# Editing a minibinder against a DUF1203 domain-containing protein

The target was a DUF1203 domain-containing protein from Pseudofrankia.

Target sequence: MTVIAAAPGPATVTYRLQPIDPGEADRLRASSPDAPRYTADVHPGYPCRQCLRDAAVGEEVVLVSHDPFTTDSPYRSASPIFLHRGGCEPPQDLTTLPAQLTGRQLSVRAFDTGAMMIDAAVIEGTSLAATLDRFFALAACDHVHVHNASRGCWATRVGRAR

Starting minibinder: GIKVRAESFEEILRKALKERGFGEEQQNFHVKKALTLVENYKKWAKRHGKDPDIPHEKIVDDFLFIILSVLVSEEERKKLLKKYKKLAEKRQ

Predicted starting complex, target first:
Amino acid sequence: MTVIAAAPGPATVTYRLQPIDPGEADRLRASSPDAPRYTADVHPGYPCRQCLRDAAVGEEVVLVSHDPFTTDSPYRSASPIFLHRGGCEPPQDLTTLPAQLTGRQLSVRAFDTGAMMIDAAVIEGTSLAATLDRFFALAACDHVHVHNASRGCWATRVGRAR
Amino acid sequence: GIKVRAESFEEILRKALKERGFGEEQQNFHVKKALTLVENYKKWAKRHGKDPDIPHEKIVDDFLFIILSVLVSEEERKKLLKKYKKLAEKRQ
């Protein structure tokens, strides 16, 4: 009997999505009482960075400023992001790339442990998995930032699965 | 290495955007992003005992990627980096 290993995908990918920490998202919601509010009038168009879904038509989001860097870096910069106003949950599966990412053109940036940028690419989102595999094949790559290419806003951090 | 000041970086970026048909509002939007990156670099450089006015060529190329990568091809970005180096050499 030949045992077939689990299909390539969530269990075997080299990477794991690391969206904004839920506690930090809650803090930003609470500490930004004057943040612009939007009711989504199209879909897609209002990408929440906690759950990594575009808000459904009729859902409310707030626009807050988030610094995704955890290390002192010359590349450090805050980014405007949308968050569901009433809160939401991070994705249950952090190895499946959501449509919010695969459906857009992306600016993808690889960083070492000191958050120095060591590689980068602009890609169609359908190439994100292959790009992440290539970047994490670099021994120096500690983490990746994924940005929407069109407006440049940060979407998520991506770390090594292990 | 090449010495480059923020004013030269803004000048090169604004000229490149204008040559590619971007209007004044679009130029201002992208220049503001670039100046924010430069200001963050200066703060980082001071904390690390580095010259805040002379970023390394690699960092300049990375900033051009961050600002321009969706607006111009990789080939065009590298051409702009060469123009930036020539302008910096001329001012030295």
């Amino acid at each position: 009997m030949t045992v077939i290993a689990a299909a390539p995908g969530p269990a075997t990918v080299t990477y794991r999505l690391q969206p904004i920490d839920p506690g930090e998202a809650d803090r930003l919601r609470a500490s930004s009482p004057d943040a612009p509010r939007y009711t989504a009038d199209v879909h897609p168009g209002y990408p929440c960075r906690q759950c990594l879904r575009d808000a459904a038509v009729g859902e409310e989001v707030v626009l807050v400023s988030h610094d995704p860097f955890t290390t002192d870096s010359p590349y450090r910069s805050a980014s405007p992001i949308f968050l569901h106003r009433g809160g939401c949950e991070p994705p249950q599966d952090l190895t499946t790339l959501p449509a919010q990412l695969t459906g857009r053109q992306l600016s993808v940036r690889a960083f070492d442990t000191g958050a120095m940028m060591i590689d980068a690419a602009v890609i169609e989102g359908t190439s994100l998995a292959a790009t992440l595999d290539r970047f994490f094949a670099l021994a120096a790559c500690d983490h990746v930032h994924v940005h929407n290419a069109s407006r440049g806003c940060w979407a998520t951090r991506v770390g090594r699965a292990r | 290495g090449i010495k480059v000041r923020a004013e030269s970086f803004e000048e090169i970026l604004r000229k490149a955007l204008k040559e590619r048909g971007f209007g004044e509002e679009q130029q201002n939007f992208h220049v503001k992003k670039a100046l924010t990156l430069v200001e963050n670099y200066k703060k980082w450089a001071k904390r690390h005992g580095k010259d805040p006015d002379i970023p390394h060529e690699k960092i300049v190329d990375d900033f051009l990627f961050i600002i321009l990568s969706v607006l111009v091809s990789e080939e065009e970005r590298k051409k702009l980096l060469k123009k930036y180096k020539k302008l910096a050499e001329k001012r030295q």

All structures and binding effects described here were computed, not measured.

## Gln26 to Glu

The first candidate changed Gln26 to Glu in the binder's second helix, where the glutamine had no steady target contact. The modelled interaction became much stronger, and this candidate became the parent, the best design so far and the basis for further edits. Glu26 brushed target Arg151, and binder Val70 gained packing against target Ser150. An acid suits a neighbouring arginine, but so light a contact does not explain so large a gain.

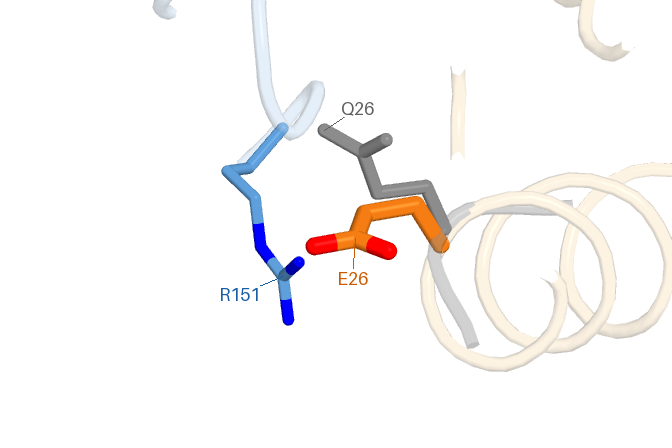
Gln26 to Glu near target Arg151, with the old binder overlaid on the new pose, old side chain gray, new orange and target residues blue. Each close-up shows one of several predicted models, with close polar atoms joined by dashes; the text goes by what most predictions agree on, which may be fewer bonds.

## Phe29 to Lys, His30 to Ser, Asp62 to Asn and Ile66 to Ala

In the second helix, Phe29 rested on target Arg151 and His30 grazed Ser150 and Arg151. In the third, Asp62 hydrogen-bonded to target Tyr75 and lay against it and Met117, while Ile66 met Arg109. Replacing all four was predicted to be very harmful. No reliable binding pose emerged, and no single edit could be blamed.

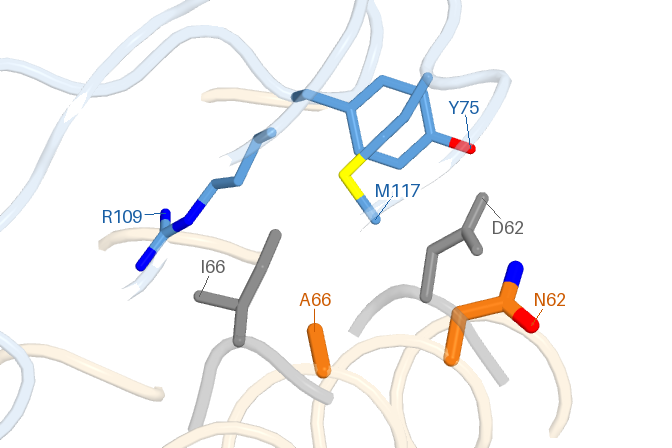
Asp62 to Asn and Ile66 to Ala, overlaid on the parent's pose, with target Tyr75, Arg109 and Met117.

## Asp62 to Asn

This candidate altered only Asp62, the hydrogen-bond partner of target Tyr75. The modelled interaction weakened sharply, leaving the binder without a convincing placement. Asparagine keeps roughly the same shape but loses the charge, so the tyrosine hydroxyl probably needed the stronger acceptor that a carboxylate provides.

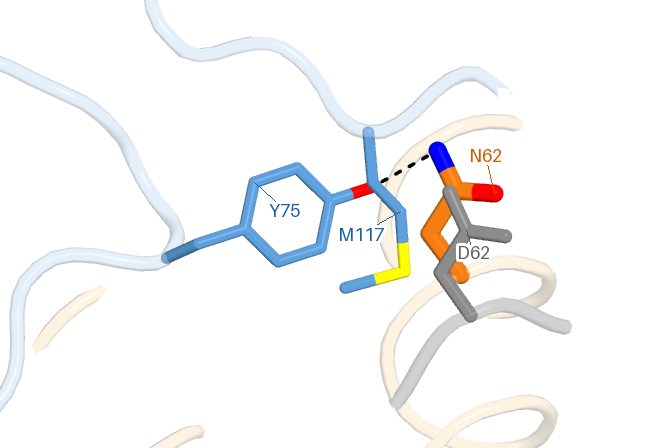
Asp62 to Asn beside target Tyr75 and Met117.

## Thr36 to Met, Lys58 to Arg and Asp62 to Leu

Thr36, in the second helix, skimmed target Ser77. In the third, Lys58 hydrogen-bonded to the backbone of target Met117, and Asp62 engaged Tyr75. The combination was predicted to be severely harmful and gave no dependable pose. Leucine cannot accept the tyrosine's hydrogen bond, a plausible cause, although the other edits may have contributed.

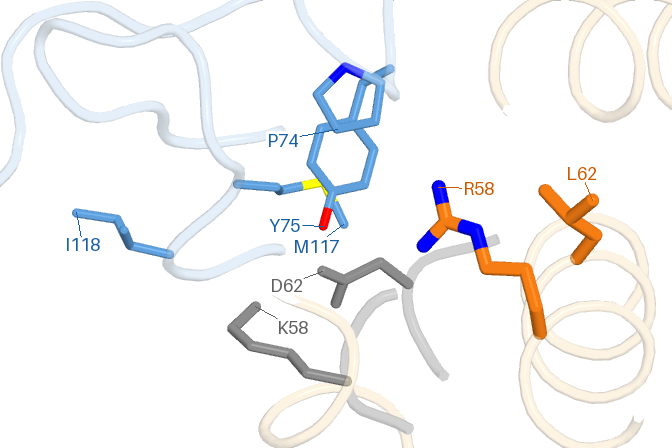
Lys58 to Arg and Asp62 to Leu, overlaid on the parent's pose, near target Tyr75 and Met117.

## Glu26 to Asn, Phe29 to Asp and Lys58 to Phe

Glu26 and Phe29 both lay against target Arg151, while Lys58 reached the Met117 backbone. With these edits the modelled interaction was far weaker, and the pose became uncertain. Losing the ring at 29 or the hydrogen-bond donor at 58 could each have mattered.

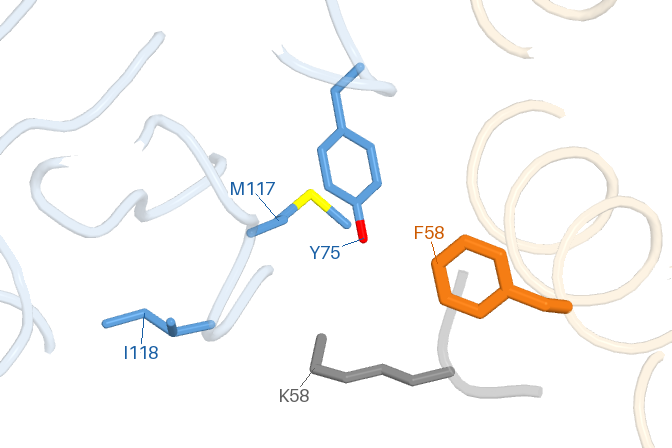
Lys58 to Phe, overlaid on the parent's pose, with target Tyr75, Met117 and Ile118.

## Ile66 to Thr

Ile66 packed against target Arg109 from the third helix. Threonine here was predicted to be very harmful, with no trustworthy pose. Both residues branch at the beta carbon, but threonine is smaller and polar, suggesting that the site needed nonpolar bulk against the arginine's hydrocarbon stem.

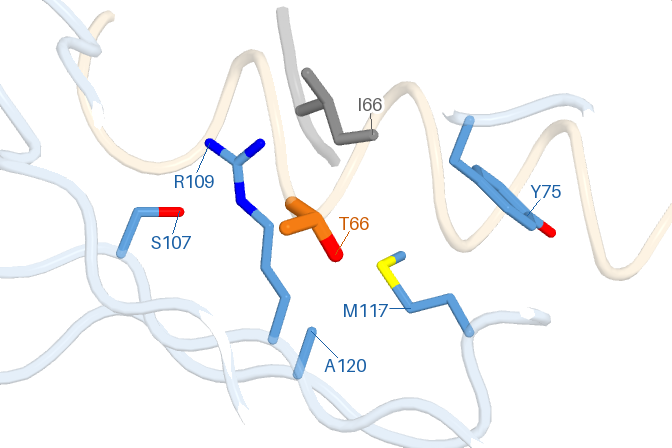
Ile66 to Thr, overlaid on the parent's pose, near target Tyr75, Arg109 and Met117.

## Asn40 to Gln

From the second helix, Asn40 hydrogen-bonded to the backbone of target Arg76. Lengthening it by one carbon made the modelled interaction much weaker. Gln40 only grazed target Pro74 and Arg76, and new packing between binder Ile66 and target Met117 did not compensate. The longer side chain probably put its amide out of position for the backbone bond.

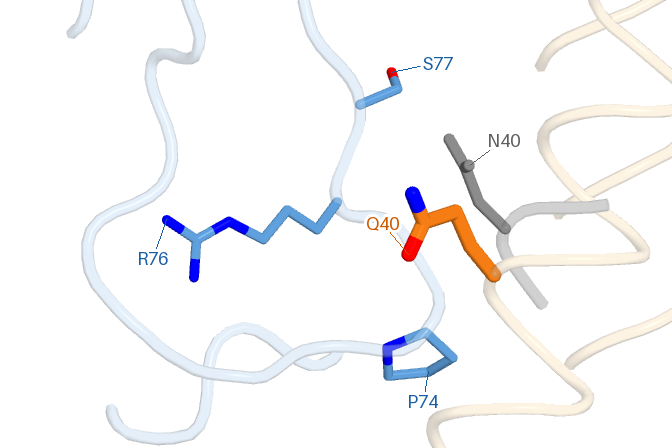
Asn40 to Gln beside target Pro74, Arg76 and Ser77.

## Phe63 to Ile

Phe63, in the third helix, leaned on target Tyr75. The edit was predicted to be harmful. Ile63 held no steady target contact, presumably because it lacked the ring's reach and flat face.

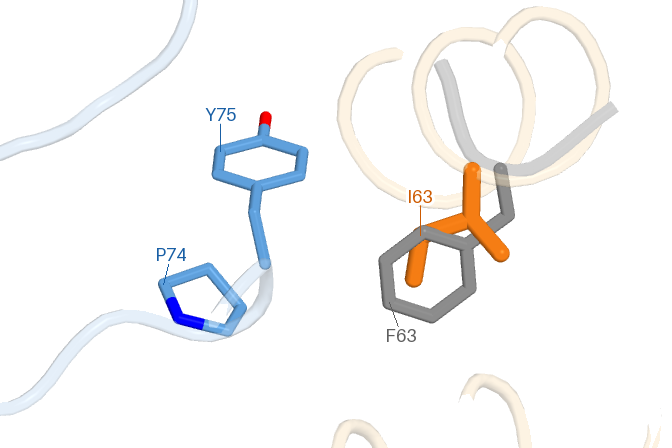
Phe63 to Ile with target Pro74 and Tyr75.

## Phe29 to His, His30 to Ser, Phe63 to Glu and Ile66 to Val

Phe29 and His30 faced target Arg151, Phe63 met Tyr75, and Ile66 met Arg109. The modelled interaction became far weaker, and no credible pose was found. Reduced nonpolar packing at 63 and 66 would fit the earlier single edits, but the four effects could not be separated.

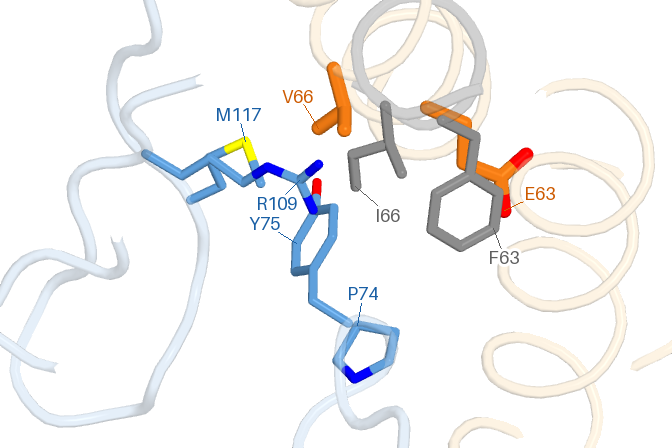
Phe63 to Glu and Ile66 to Val near target Tyr75 and Arg109.

## Phe65 to Met

Phe65 extended from the third helix across target strand residues Ala120, Ala121 and Val122. A weaker modelled interaction followed the edit. Met65 kept both alanines but lost Val122, while binder Ile66 gained contact with target Met117. The broad ring probably covered this nonpolar patch better than a slim, flexible chain.

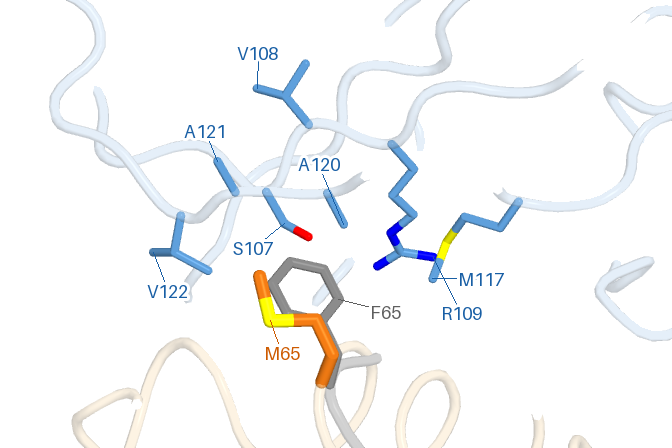
Phe65 to Met over target Ala120, Ala121 and Val122.

## Arg5 to Asp, Val70 to Gly and Leu71 to Tyr

Of these loop residues, only Val70 held steady target contacts, packing on Ser150 and forming a backbone-to-backbone hydrogen bond with Ala149. The edits were predicted to be helpful, and all passed into the new parent. Tyr71 now lay on target Ser150, Gly70 lightly touched Gln105, Val122 and Ala149, and Asp5 made no lasting contact. Glycine may have let the loop bring the ring into place, though no edit was tested alone.

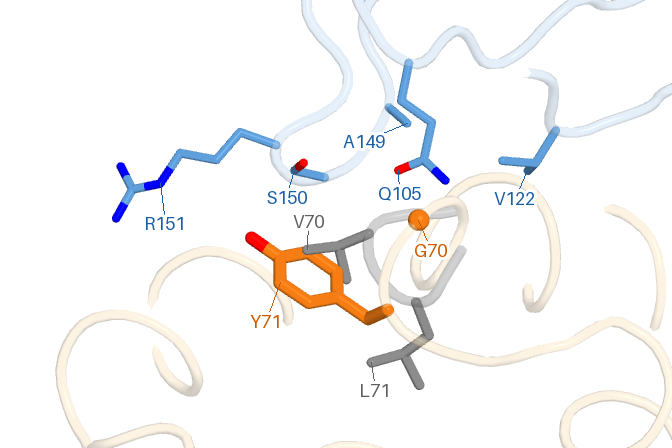
Val70 to Gly and Leu71 to Tyr near target Val122, Ala149 and Ser150.

## Lys33 to Asn, Trp44 to Met, Ser69 to Ile and Tyr71 to Ser

In the second helix, Lys33 hydrogen-bonded to the target's Arg151 backbone, and Trp44 covered Asp72, Ser73 and Pro74. In the loop, Ser69 hydrogen-bonded to target Ser107, and Tyr71 rested on Ser150. The modelled interaction got weaker. Asn33 and Ser71 lost steady contact, Met44 kept the tryptophan's partners, and Ile69 packed against target Ser107, Ala149 and Gly152. Binder Ile59 and Phe63 also gained packing around target Pro74, but the combined losses apparently outweighed the additions.

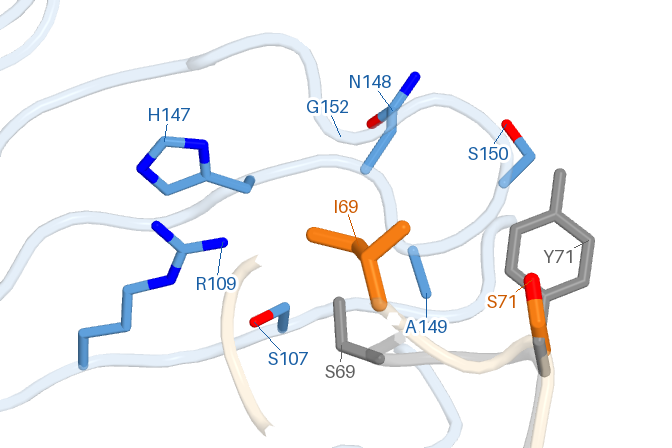
Ser69 to Ile and Tyr71 to Ser with target Ser107, Ala149, Ser150 and Gly152.

## Glu26 to Val

In the current parent, Glu26 formed a salt bridge with target Arg151. Valine was predicted to be harmless but no improvement, so the glutamate stayed. Val26 only brushed the arginine; binder Ile66 gained contact with target Tyr75, and binder Tyr41 lost Pro74. The salt bridge thus appeared dispensable, and charge alone was an unlikely explanation for the first candidate's gain.

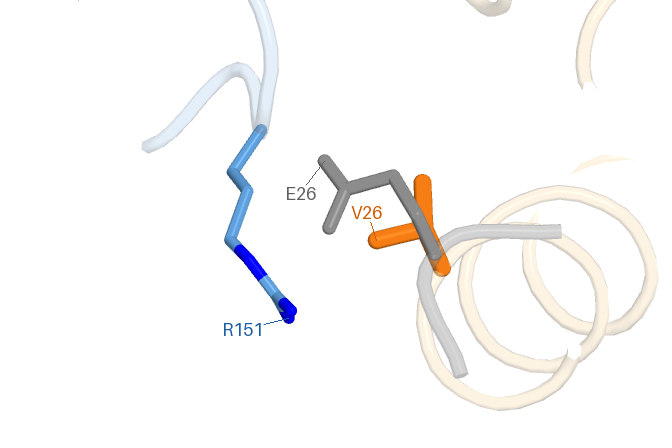
Glu26 to Val beside target Arg151.

## Arg20 to Lys, Ser69 to Gly and Tyr71 to Leu

Arg20, in the first helix, had no steady target partner, whereas Ser69 bonded to target Ser107 and Tyr71 met Ser150. The modelled interaction was essentially unchanged, and the parent was retained. Lys20 and Leu71 made no lasting contacts, Gly69 skimmed target Val122, and binder Ile59 gained packing on target Tyr75. Neither lost loop contact seemed essential in this combination.

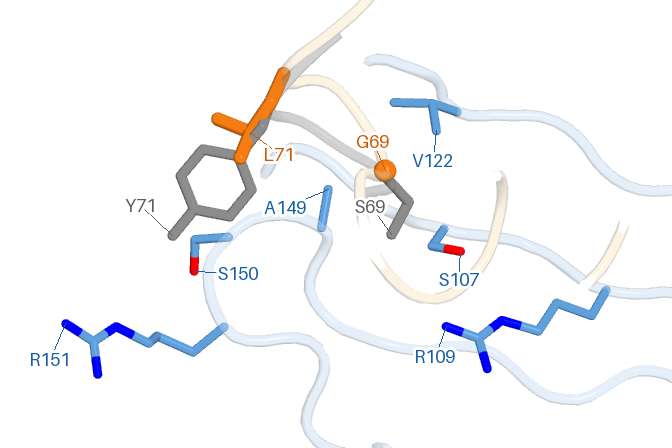
Ser69 to Gly and Tyr71 to Leu near target Ser107, Val122 and Ser150.

## Leu13 to Ile, Leu35 to Lys, Thr36 to Glu and Ser69 to Gly

Leu13 in the first helix and Leu35 and Thr36 in the second had no steady target contacts, while Ser69 bonded to target Ser107. Together the edits strengthened the modelled interaction, and all were carried forward. The new helix residues likewise made no steady contact, and Gly69 grazed target Val122. Binder Lys33 moved its hydrogen bond from the target's Arg151 backbone to Ser77. That shift may have helped, but the contacts did not establish a cause.

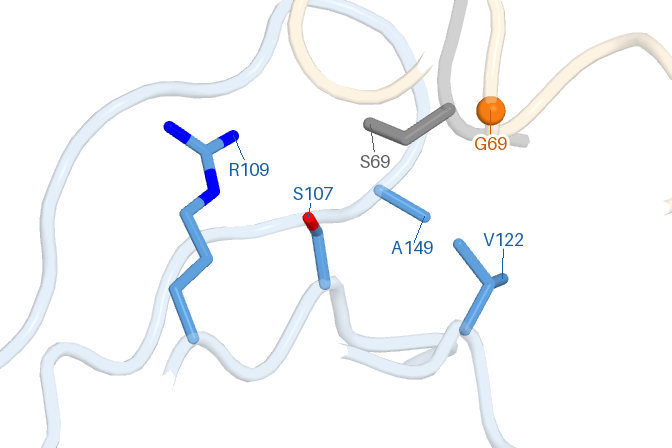
Ser69 to Gly with target Ser107 and Val122.

## Ile59 to Glu, Ile66 to Asp and Gly69 to Ser

In the third helix, Ile59 lightly touched target Pro74 and Tyr75, and Ile66 packed on Arg109; Gly69 skimmed Val122. This candidate was predicted to be very harmful. Asp66 nevertheless formed a salt bridge with target Arg109, Ser69 regained Ser107, and binder Phe65 reached Arg109. Glu59 grazed target Tyr75 and Met116, while binder Lys33 lost Ser77. As with threonine at 66, lost nonpolar packing was a likely cost, and the new charge pair did not rescue the candidate.

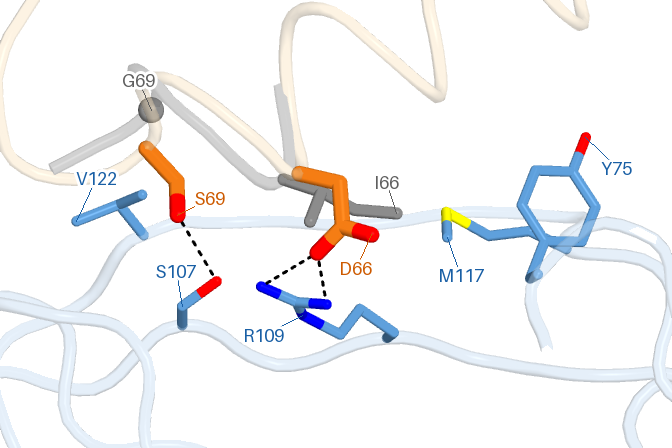
Ile66 to Asp and Gly69 to Ser with target Ser107, Arg109 and Val122.

## The resulting design and the target's preferences

The best design carried Arg5 to Asp, Leu13 to Ile, Gln26 to Glu, Leu35 to Lys, Thr36 to Glu, Ser69 to Gly, Val70 to Gly and Leu71 to Tyr. Its modelled interaction was much stronger than that of the starting design, and its interface was confidently predicted.

Final sequence: GIKVDAESFEEIIRKALKERGFGEEEQNFHVKKAKELVENYKKWAKRHGKDPDIPHEKIVDDFLFIILGGYVSEEERKKLLKKYKKLAEKRQ

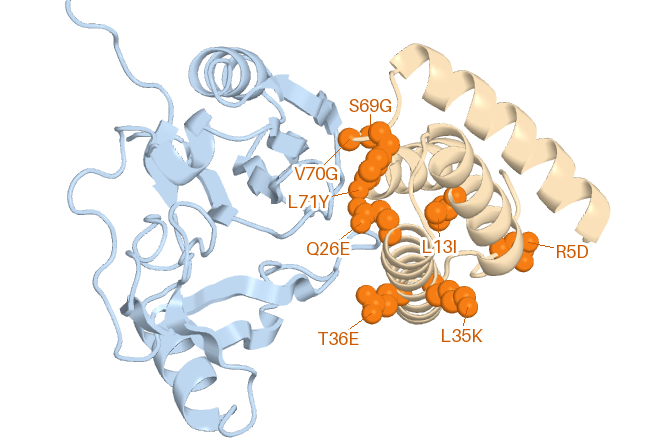
The whole final complex, with the target pale blue, the binder pale orange and side chains that differ from the start as orange spheres.

The predictions favored keeping the central contacts intact. Single edits supported binder Asp62 as a charged acceptor and Phe63 as an aromatic partner for target Tyr75, Phe65 as a broad cover for Ala120 to Val122, Ile66 as nonpolar bulk against Arg109, and Asn40 as a short amide for the Arg76 backbone.

Other contacts persisted without being tested individually. Binder Tyr41 and Trp44 packed on the target loop around Pro74, Arg47 and His48 engaged Asp72, Lys58 bonded to the Met117 backbone, and Phe29 rested on Arg151. Binder Lys33 ended up bonded to target Ser77 and the Ala78 backbone.

The predicted gains came at the margins, from Glu26, which valine could later replace, and from combinations that included glycines at 69 and 70 and Tyr71 against target Ser150. The predictions argued against neutralizing Asp62, lengthening Asn40, removing the rings at 63 and 65, or making position 66 small and polar, even where that offered a salt bridge.